The target, a DUF2175 domain-containing protein from Acidiplasma: MEYNCYLCNKTIKTGEKFTFTKEGSVHLDCFISNKRKSLDEGRLEYLRTLSLILDYELTYLIQLLSLRTDDKESQELVRKRITAIEKESGETTNLIYNL

The starting binder, a nanobody: EVQLVESGGGLVQPGGSLRLSCAASGRISSSQPMAWYRQAPGKGRELVAGIIGDGSTKYADSVKGRFTISRDNAKNTLYLQMNSLRPEDTAVYYCVALSLYQAIALDDPDLVYGYWGQGTLVTVSS

In silico complex, binder last:
Amino acid sequence: MEYNCYLCNKTIKTGEKFTFTKEGSVHLDCFISNKRKSLDEGRLEYLRTLSLILDYELTYLIQLLSLRTDDKESQELVRKRITAIEKESGETTNLIYNL
Amino acid sequence: EVQLVESGGGLVQPGGSLRLSCAASGRISSSQPMAWYRQAPGKGRELVAGIIGDGSTKYADSVKGRFTISRDNAKNTLYLQMNSLRPEDTAVYYCVALSLYQAIALDDPDLVYGYWGQGTLVTVSS
């Protein structure tokens, strides 16, 4: 399945950081750059903080998805962490989107 | 927790049809990416068909034109309509719920971290 970034219209490739909004899929850098253009100067530090948090969350998600183990208990833990971090990154994305 | 229960497998002659169902329980949204995988005896698991939240579908080349994936969000159920069945379609068929990143960003045929059902056996034989 293939998704395009709704801001740059390029295909999102394996390993690239991306998120989802109600407008569709979007590269992390495109999303933050676009939001920065329209944001009041007083909100820029908040955007910077949220963008760093989202970057860390997506990095963690990618690392969890790449982790391999044959142990079933470990697999279940990793699966739960993937679910949790997807939820957290979705919440961070919504905070940025609604700035 | 997500739980997936497949049904509809069985013995069928070549050229026949079957419809597989996957009842999902727990916290599954209508946008959750889902797929059918199969595993033939002595072989690895392979993608059969996938569907994502916008309704976009993907099929393995070996099943294109013969199999149709669909879902009914009101019933929280995933389907696989299998037509023109061949002996090489014999396998255990698994329903899988996927991470969004697994559906798009990873080309991993094993999908270790998906939520898997227990499978339903399809046997295509004379």

The site combined the target's N-terminal loop (M1 to Y3), a strand (F18 to F20) and a largely helical surface running from L58 to T93. The nanobody reached it mainly through CDR3, with CDR2 beside the target's N-terminus. Residues are numbered sequentially along each chain, not by an antibody scheme. Nothing here was measured: every structure was computed, and every effect on binding reflects how a prediction model judged the interface.

The first mutant changed I to L at position 104, where the binder's isoleucine lay against target Y3 and F18. The edit was predicted to be advantageous and became the reference, the design on which further edits were built and judged. Leucine kept both partners, and binder A103 gained a backbone hydrogen bond with target M1. Moving the side-chain branch outward may have let the loop settle differently.

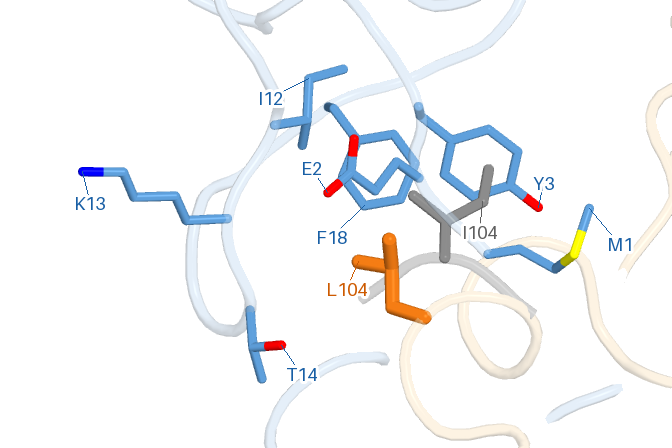
I to L at position 104 near target M1, Y3 and F18, with the old side chain gray, the new one orange and target residues blue. These views use one predicted model apiece and draw its polar contacts as dashes; the discussion ignores those that don't recur across predictions.

Next, Y to D at position 101 was paired with A to M at position 103. The tyrosine had hydrogen-bonded to the backbone of target F18 and touched F18, L58, L61, I62 and L65, while the alanine met M1 and Y3. The modelled interface deteriorated sharply, and no reliable binding arrangement emerged. Placing a charge among hydrophobic residues was a plausible cause, but so was crowding by methionine.

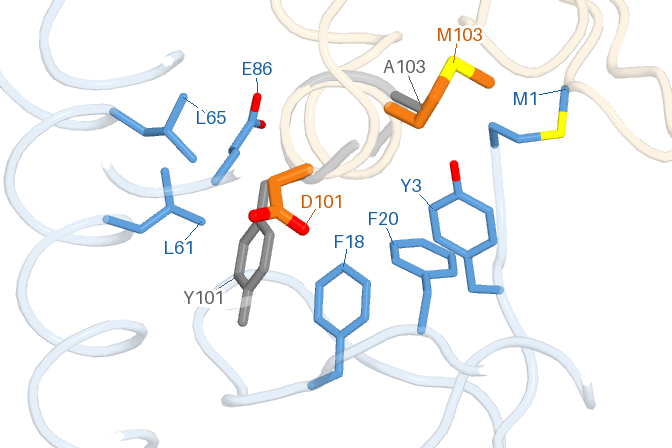
Y to D at position 101 and A to M at position 103, with target Y3, F18, L61 and L65.

Another pair changed L to Y at position 104 and Y to M at position 113. The leucine had contacted target Y3 and F18; the tyrosine had bonded to the L67 backbone and rested against L67, Q75, V78, R79 and I82. The predicted effect was strongly negative. The binder could not be placed with confidence, and neither edit could be blamed separately.

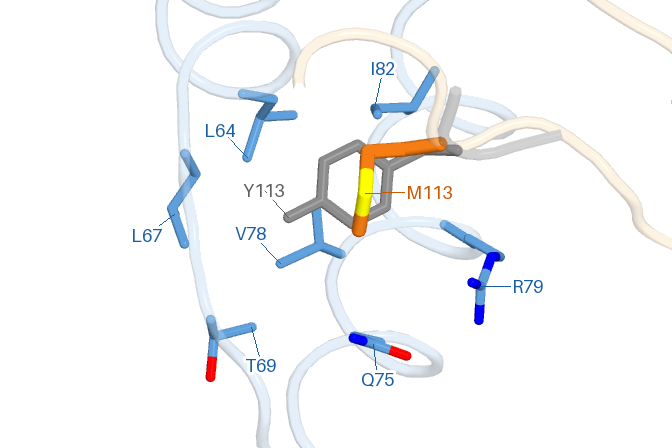
Y to M at position 113, with target L67, Q75, V78, R79 and I82.

S to P at position 99 came with L to I at position 106. The serine had hydrogen-bonded to target E86, and the leucine had touched M1. This mutant was predicted to bind more tightly, and both edits entered the reference. Proline lay against target I82, while isoleucine stayed on M1. Nonpolar contact and a stiffer loop may have outweighed the lost hydrogen bond, though the contribution of each edit was not isolated.

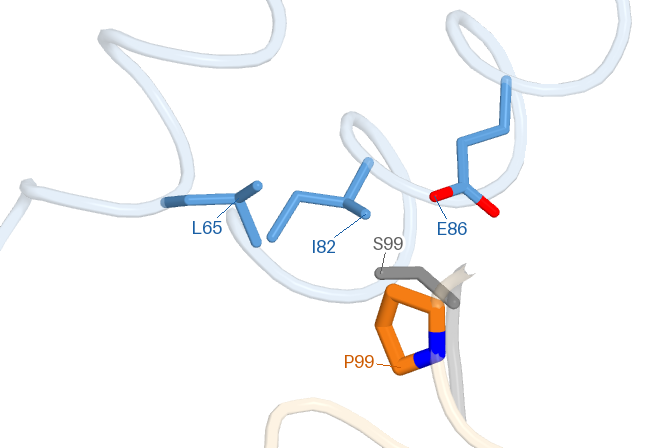
S to P at position 99, with target L65, I82 and E86.

In CDR2, S to W at position 56 replaced a residue that only grazed target M1. The edit was computed to be highly unfavorable. No dependable model of the complex remained, perhaps because the bulky indole had no room beside the target's N-terminus.

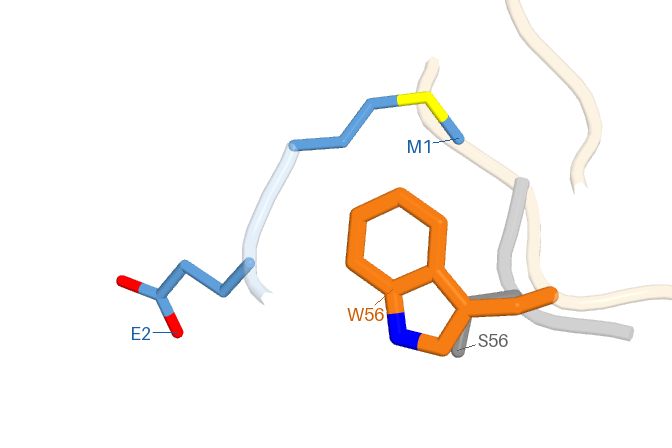
S to W at position 56, with target M1 and E2.

Y to N at position 101 removed the ring lying between target F18 and the helix bearing L58, L61, I62 and L65. Weaker binding was predicted. Asparagine still touched F18, L61 and L65, but lost L58, I62 and the bond to the F18 backbone. It was probably too short and polar for this hydrophobic patch.

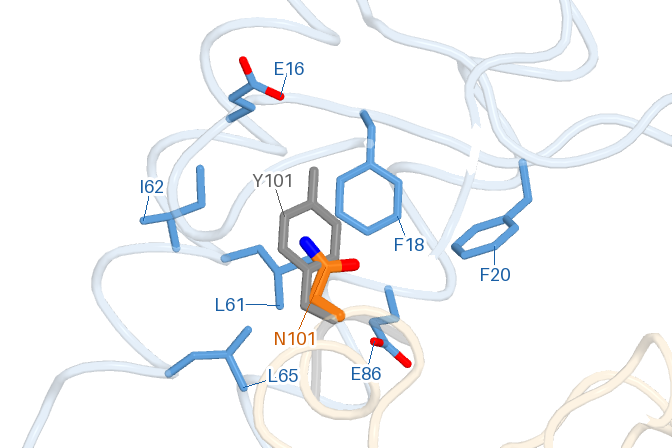
Y to N at position 101, with target F18, L61, I62 and L65.

The same substitution, Y to N at position 113, replaced a tyrosine that bonded to the backbone of target L67 and lay along Q75, V78, R79 and I82. It was predicted to be tolerated, with little change, and the reference stood. Asparagine retained I82 and hydrogen-bonded to target R68, which may have offset the lost packing. Extensive contact did not make this ring indispensable.

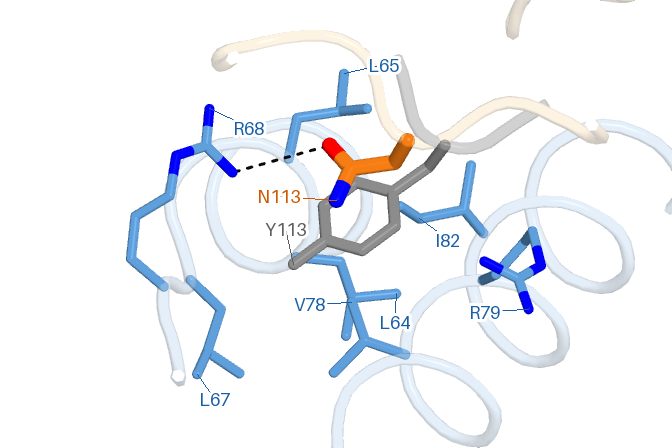
Y to N at position 113, with target L67, R68, R79 and I82.

Y to I at position 101 put an aliphatic group where tyrosine had met target F18 and the neighboring helix. The predicted effect was negative. Isoleucine touched F18, L61 and L65, and its backbone bonded to target E86, but like asparagine it missed L58, I62 and the F18 backbone. Hydrophobicity alone apparently could not replace tyrosine's reach and shape.

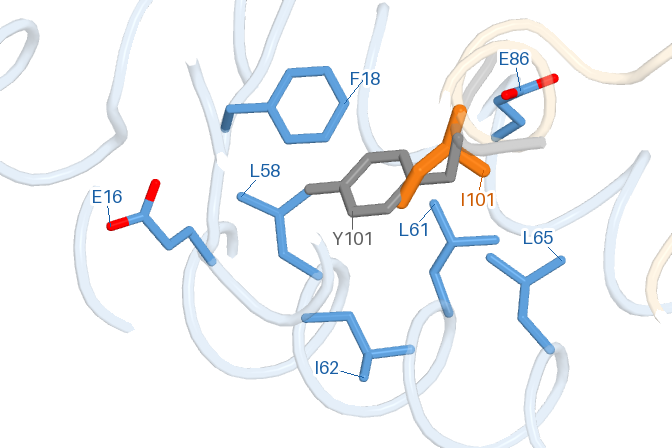
Y to I at position 101, with target F18, L58, L61, L65 and E86.

P to Y at position 99 enlarged the residue resting on target I82. This was predicted to be damaging. Tyrosine touched target I82, T83 and E86 and hydrogen-bonded to T83 and the R79 backbone, and binder D108 gained a salt bridge with target R68. However, binder Y115 lost its bond to T83, and binder L100 its packing against E86. Disturbing these neighbors, or giving up proline's rigidity, may have cost more than the additions returned.

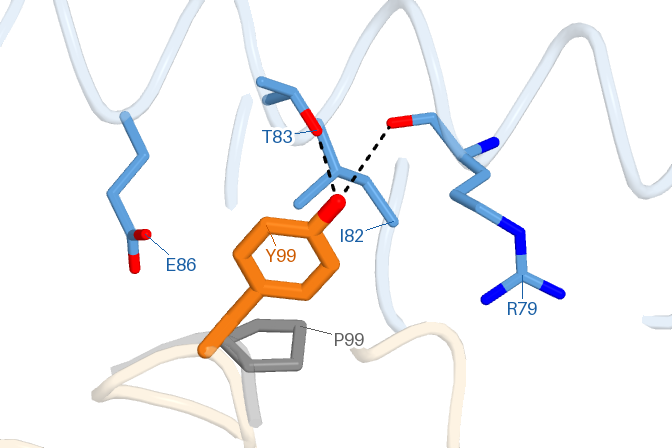
P to Y at position 99, with target R79, T83, I82 and E86.

L to I at position 104 restored the starting residue where leucine met target Y3 and F18. The reversal was computed to be roughly neutral, so leucine stayed. Isoleucine added target T14, while binder Y101 shifted from target I62 and L65 toward T19, F20 and E86. Leucine's earlier advantage thus seemed to depend on the surrounding loop.

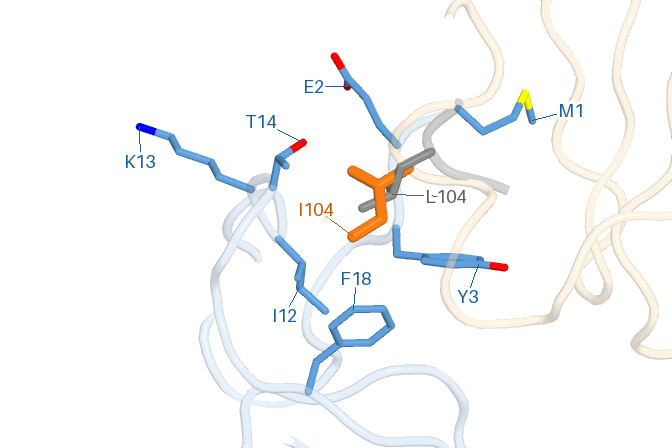
L to I at position 104, with target Y3, T14 and F18.

P to S at position 99 was combined with Y to R at position 101, replacing the proline on target I82 and the ring between F18 and the helix. The modelled interface deteriorated. Serine regained its bond to target E86, but binder L100 lost its hold there. Arginine kept the F18 backbone bond yet missed L58 and I62. Its charge may have suited the patch poorly, although the loss of proline could also have contributed.

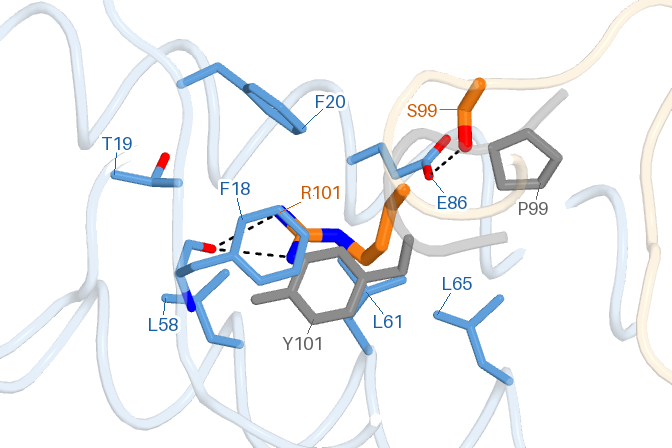
Y to R at position 101 and P to S at position 99, with target F18, L61, L65 and E86.

Y to N at position 101 then returned alongside L to I at position 111. Unlike the tyrosine in its hydrophobic patch, that leucine had no consistent target partner. The mutant was predicted to bind much more weakly. Asparagine held only target F18 and L65, and isoleucine found no lasting contact. The loss exceeded that for asparagine alone, suggesting an indirect effect of position 111 on the loop.

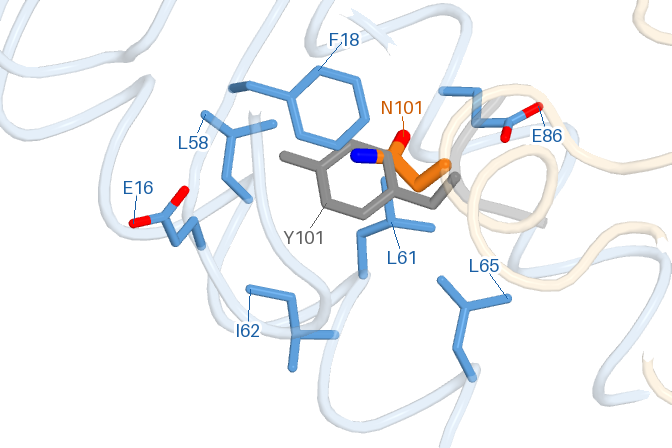
Y to N at position 101, with target F18, L58, L61 and L65.

L to G at position 111 removed that unengaged side chain altogether. The edit was computed to be favorable and joined the reference. Glycine merely brushed target R68, while binder Y101 traded target I62 and L65 for F20 and E86, including a backbone hydrogen bond to E86. Glycine may have allowed a loop conformation that leucine and isoleucine resisted.

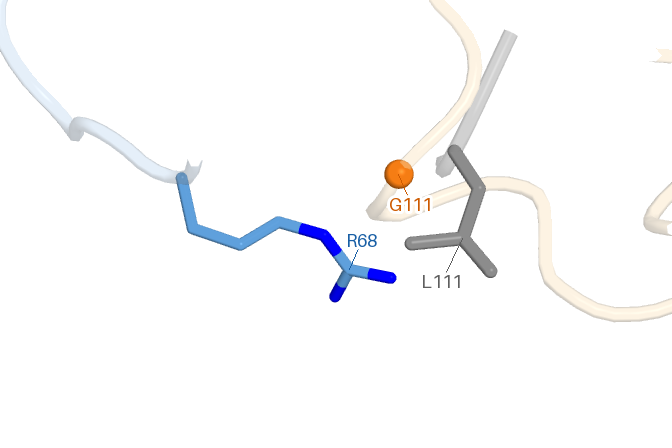
L to G at position 111, with target R68.

D to G at position 107 altered another CDR3 residue without a stable target contact. The modelled interface improved, and this mutant became the reference. Glycine made no lasting contact either, but the binder shifted on the target. Binder S31 gained a backbone bond to target Y3 and contact with F20, and binder I52 reached target E2. In exchange, binder K58 left target M1, and binder L100 and Y101 lost their respective bonds to Y3 and F18. Added flexibility or the removal of charge may have permitted this repositioning.

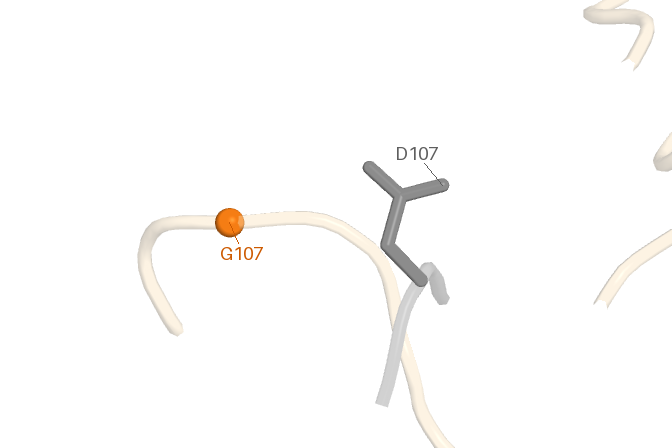
D to G at position 107, with the old binder laid onto the new pose and no target residue near enough to draw.

L to V at position 100 shortened a residue that lay against target F20 and bonded through its backbone to E86. The edit was predicted to be severely damaging. Valine kept both partners and added a backbone bond to target Y3, but binder S31 lost Y3 and F20, and binder K58 returned to M1. Branching close to the backbone may have partly undone the repositioning, though valine's own contacts did not explain so large a loss.

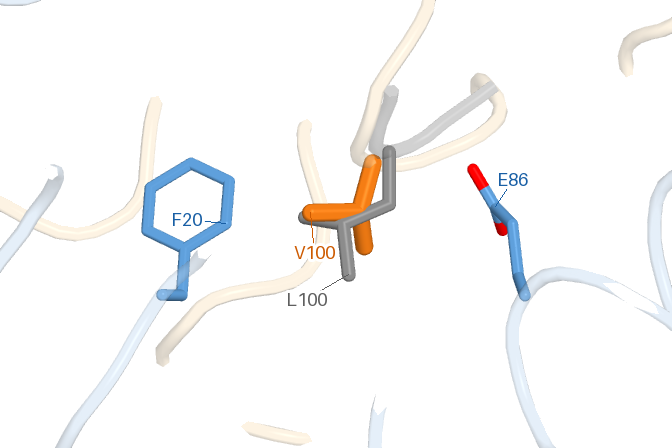
L to V at position 100, with target F20 and E86.

A to V at position 103 added bulk where alanine sat against target Y3 and F18. Much weaker binding was predicted. Valine touched target M1 instead, and binder Y101 lost target T19 and F20 while regaining its bond to the F18 backbone. The space beside these aromatic rings probably fitted only a small residue, consistent with the earlier mutant carrying methionine here.

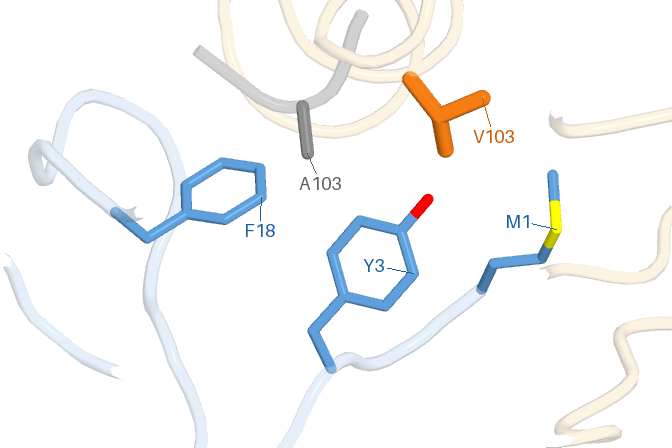
A to V at position 103, with target M1, Y3 and F18.

The best design overall was therefore the reference established by D to G at position 107. It also carried S to P at position 99, I to L at position 104, L to I at position 106 and L to G at position 111. Its interface was modelled with confidence, and it was predicted to bind far more tightly than the start.

Its sequence: EVQLVESGGGLVQPGGSLRLSCAASGRISSSQPMAWYRQAPGKGRELVAGIIGDGSTKYADSVKGRFTISRDNAKNTLYLQMNSLRPEDTAVYYCVALPLYQALAIGDPDGVYGYWGQGTLVTVSS

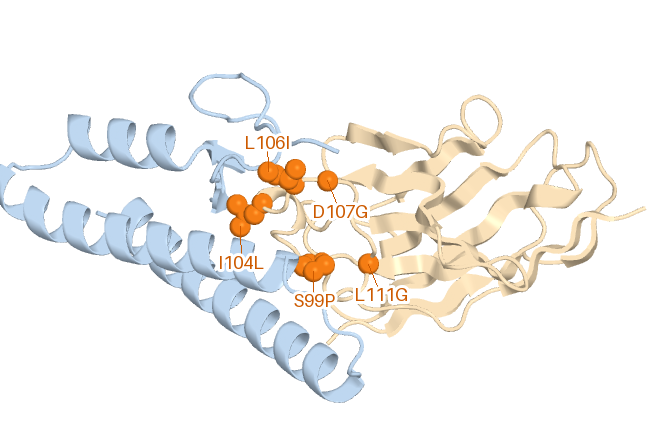
The whole final complex, with the target pale blue, the binder pale orange and side chains that differ from the start as orange spheres.

Against this target, the predictions favored a closely fitted, largely hydrophobic CDR3 core. Binder position 101 called for tyrosine, which finally spanned target F18 to F20, L58, L61, E86 and S89 and hydrogen-bonded to T19 and E86. Beside it, the preferred residues were leucine at 100 against target F20 and a small alanine at 103 against Y3 and F18. Binder L104 ended up on target K17, F18, L58, L61 and I62, and binder P99, introduced together with I106, on target L65 and I82.

Around this core, binder S31, I52 and S56 held the target's N-terminal loop, binder D110 formed a salt bridge with target R68, and binder Y113 and Y115 lay along the helix bearing R79, with asparagine tolerated at 113. The predictions also favored glycine at 107 and 111, probably for its influence on loop shape. They argued against shorter or charged replacements at 101, valine at 100, anything larger than alanine at 103, and bulky aromatic rings at 56 or 99.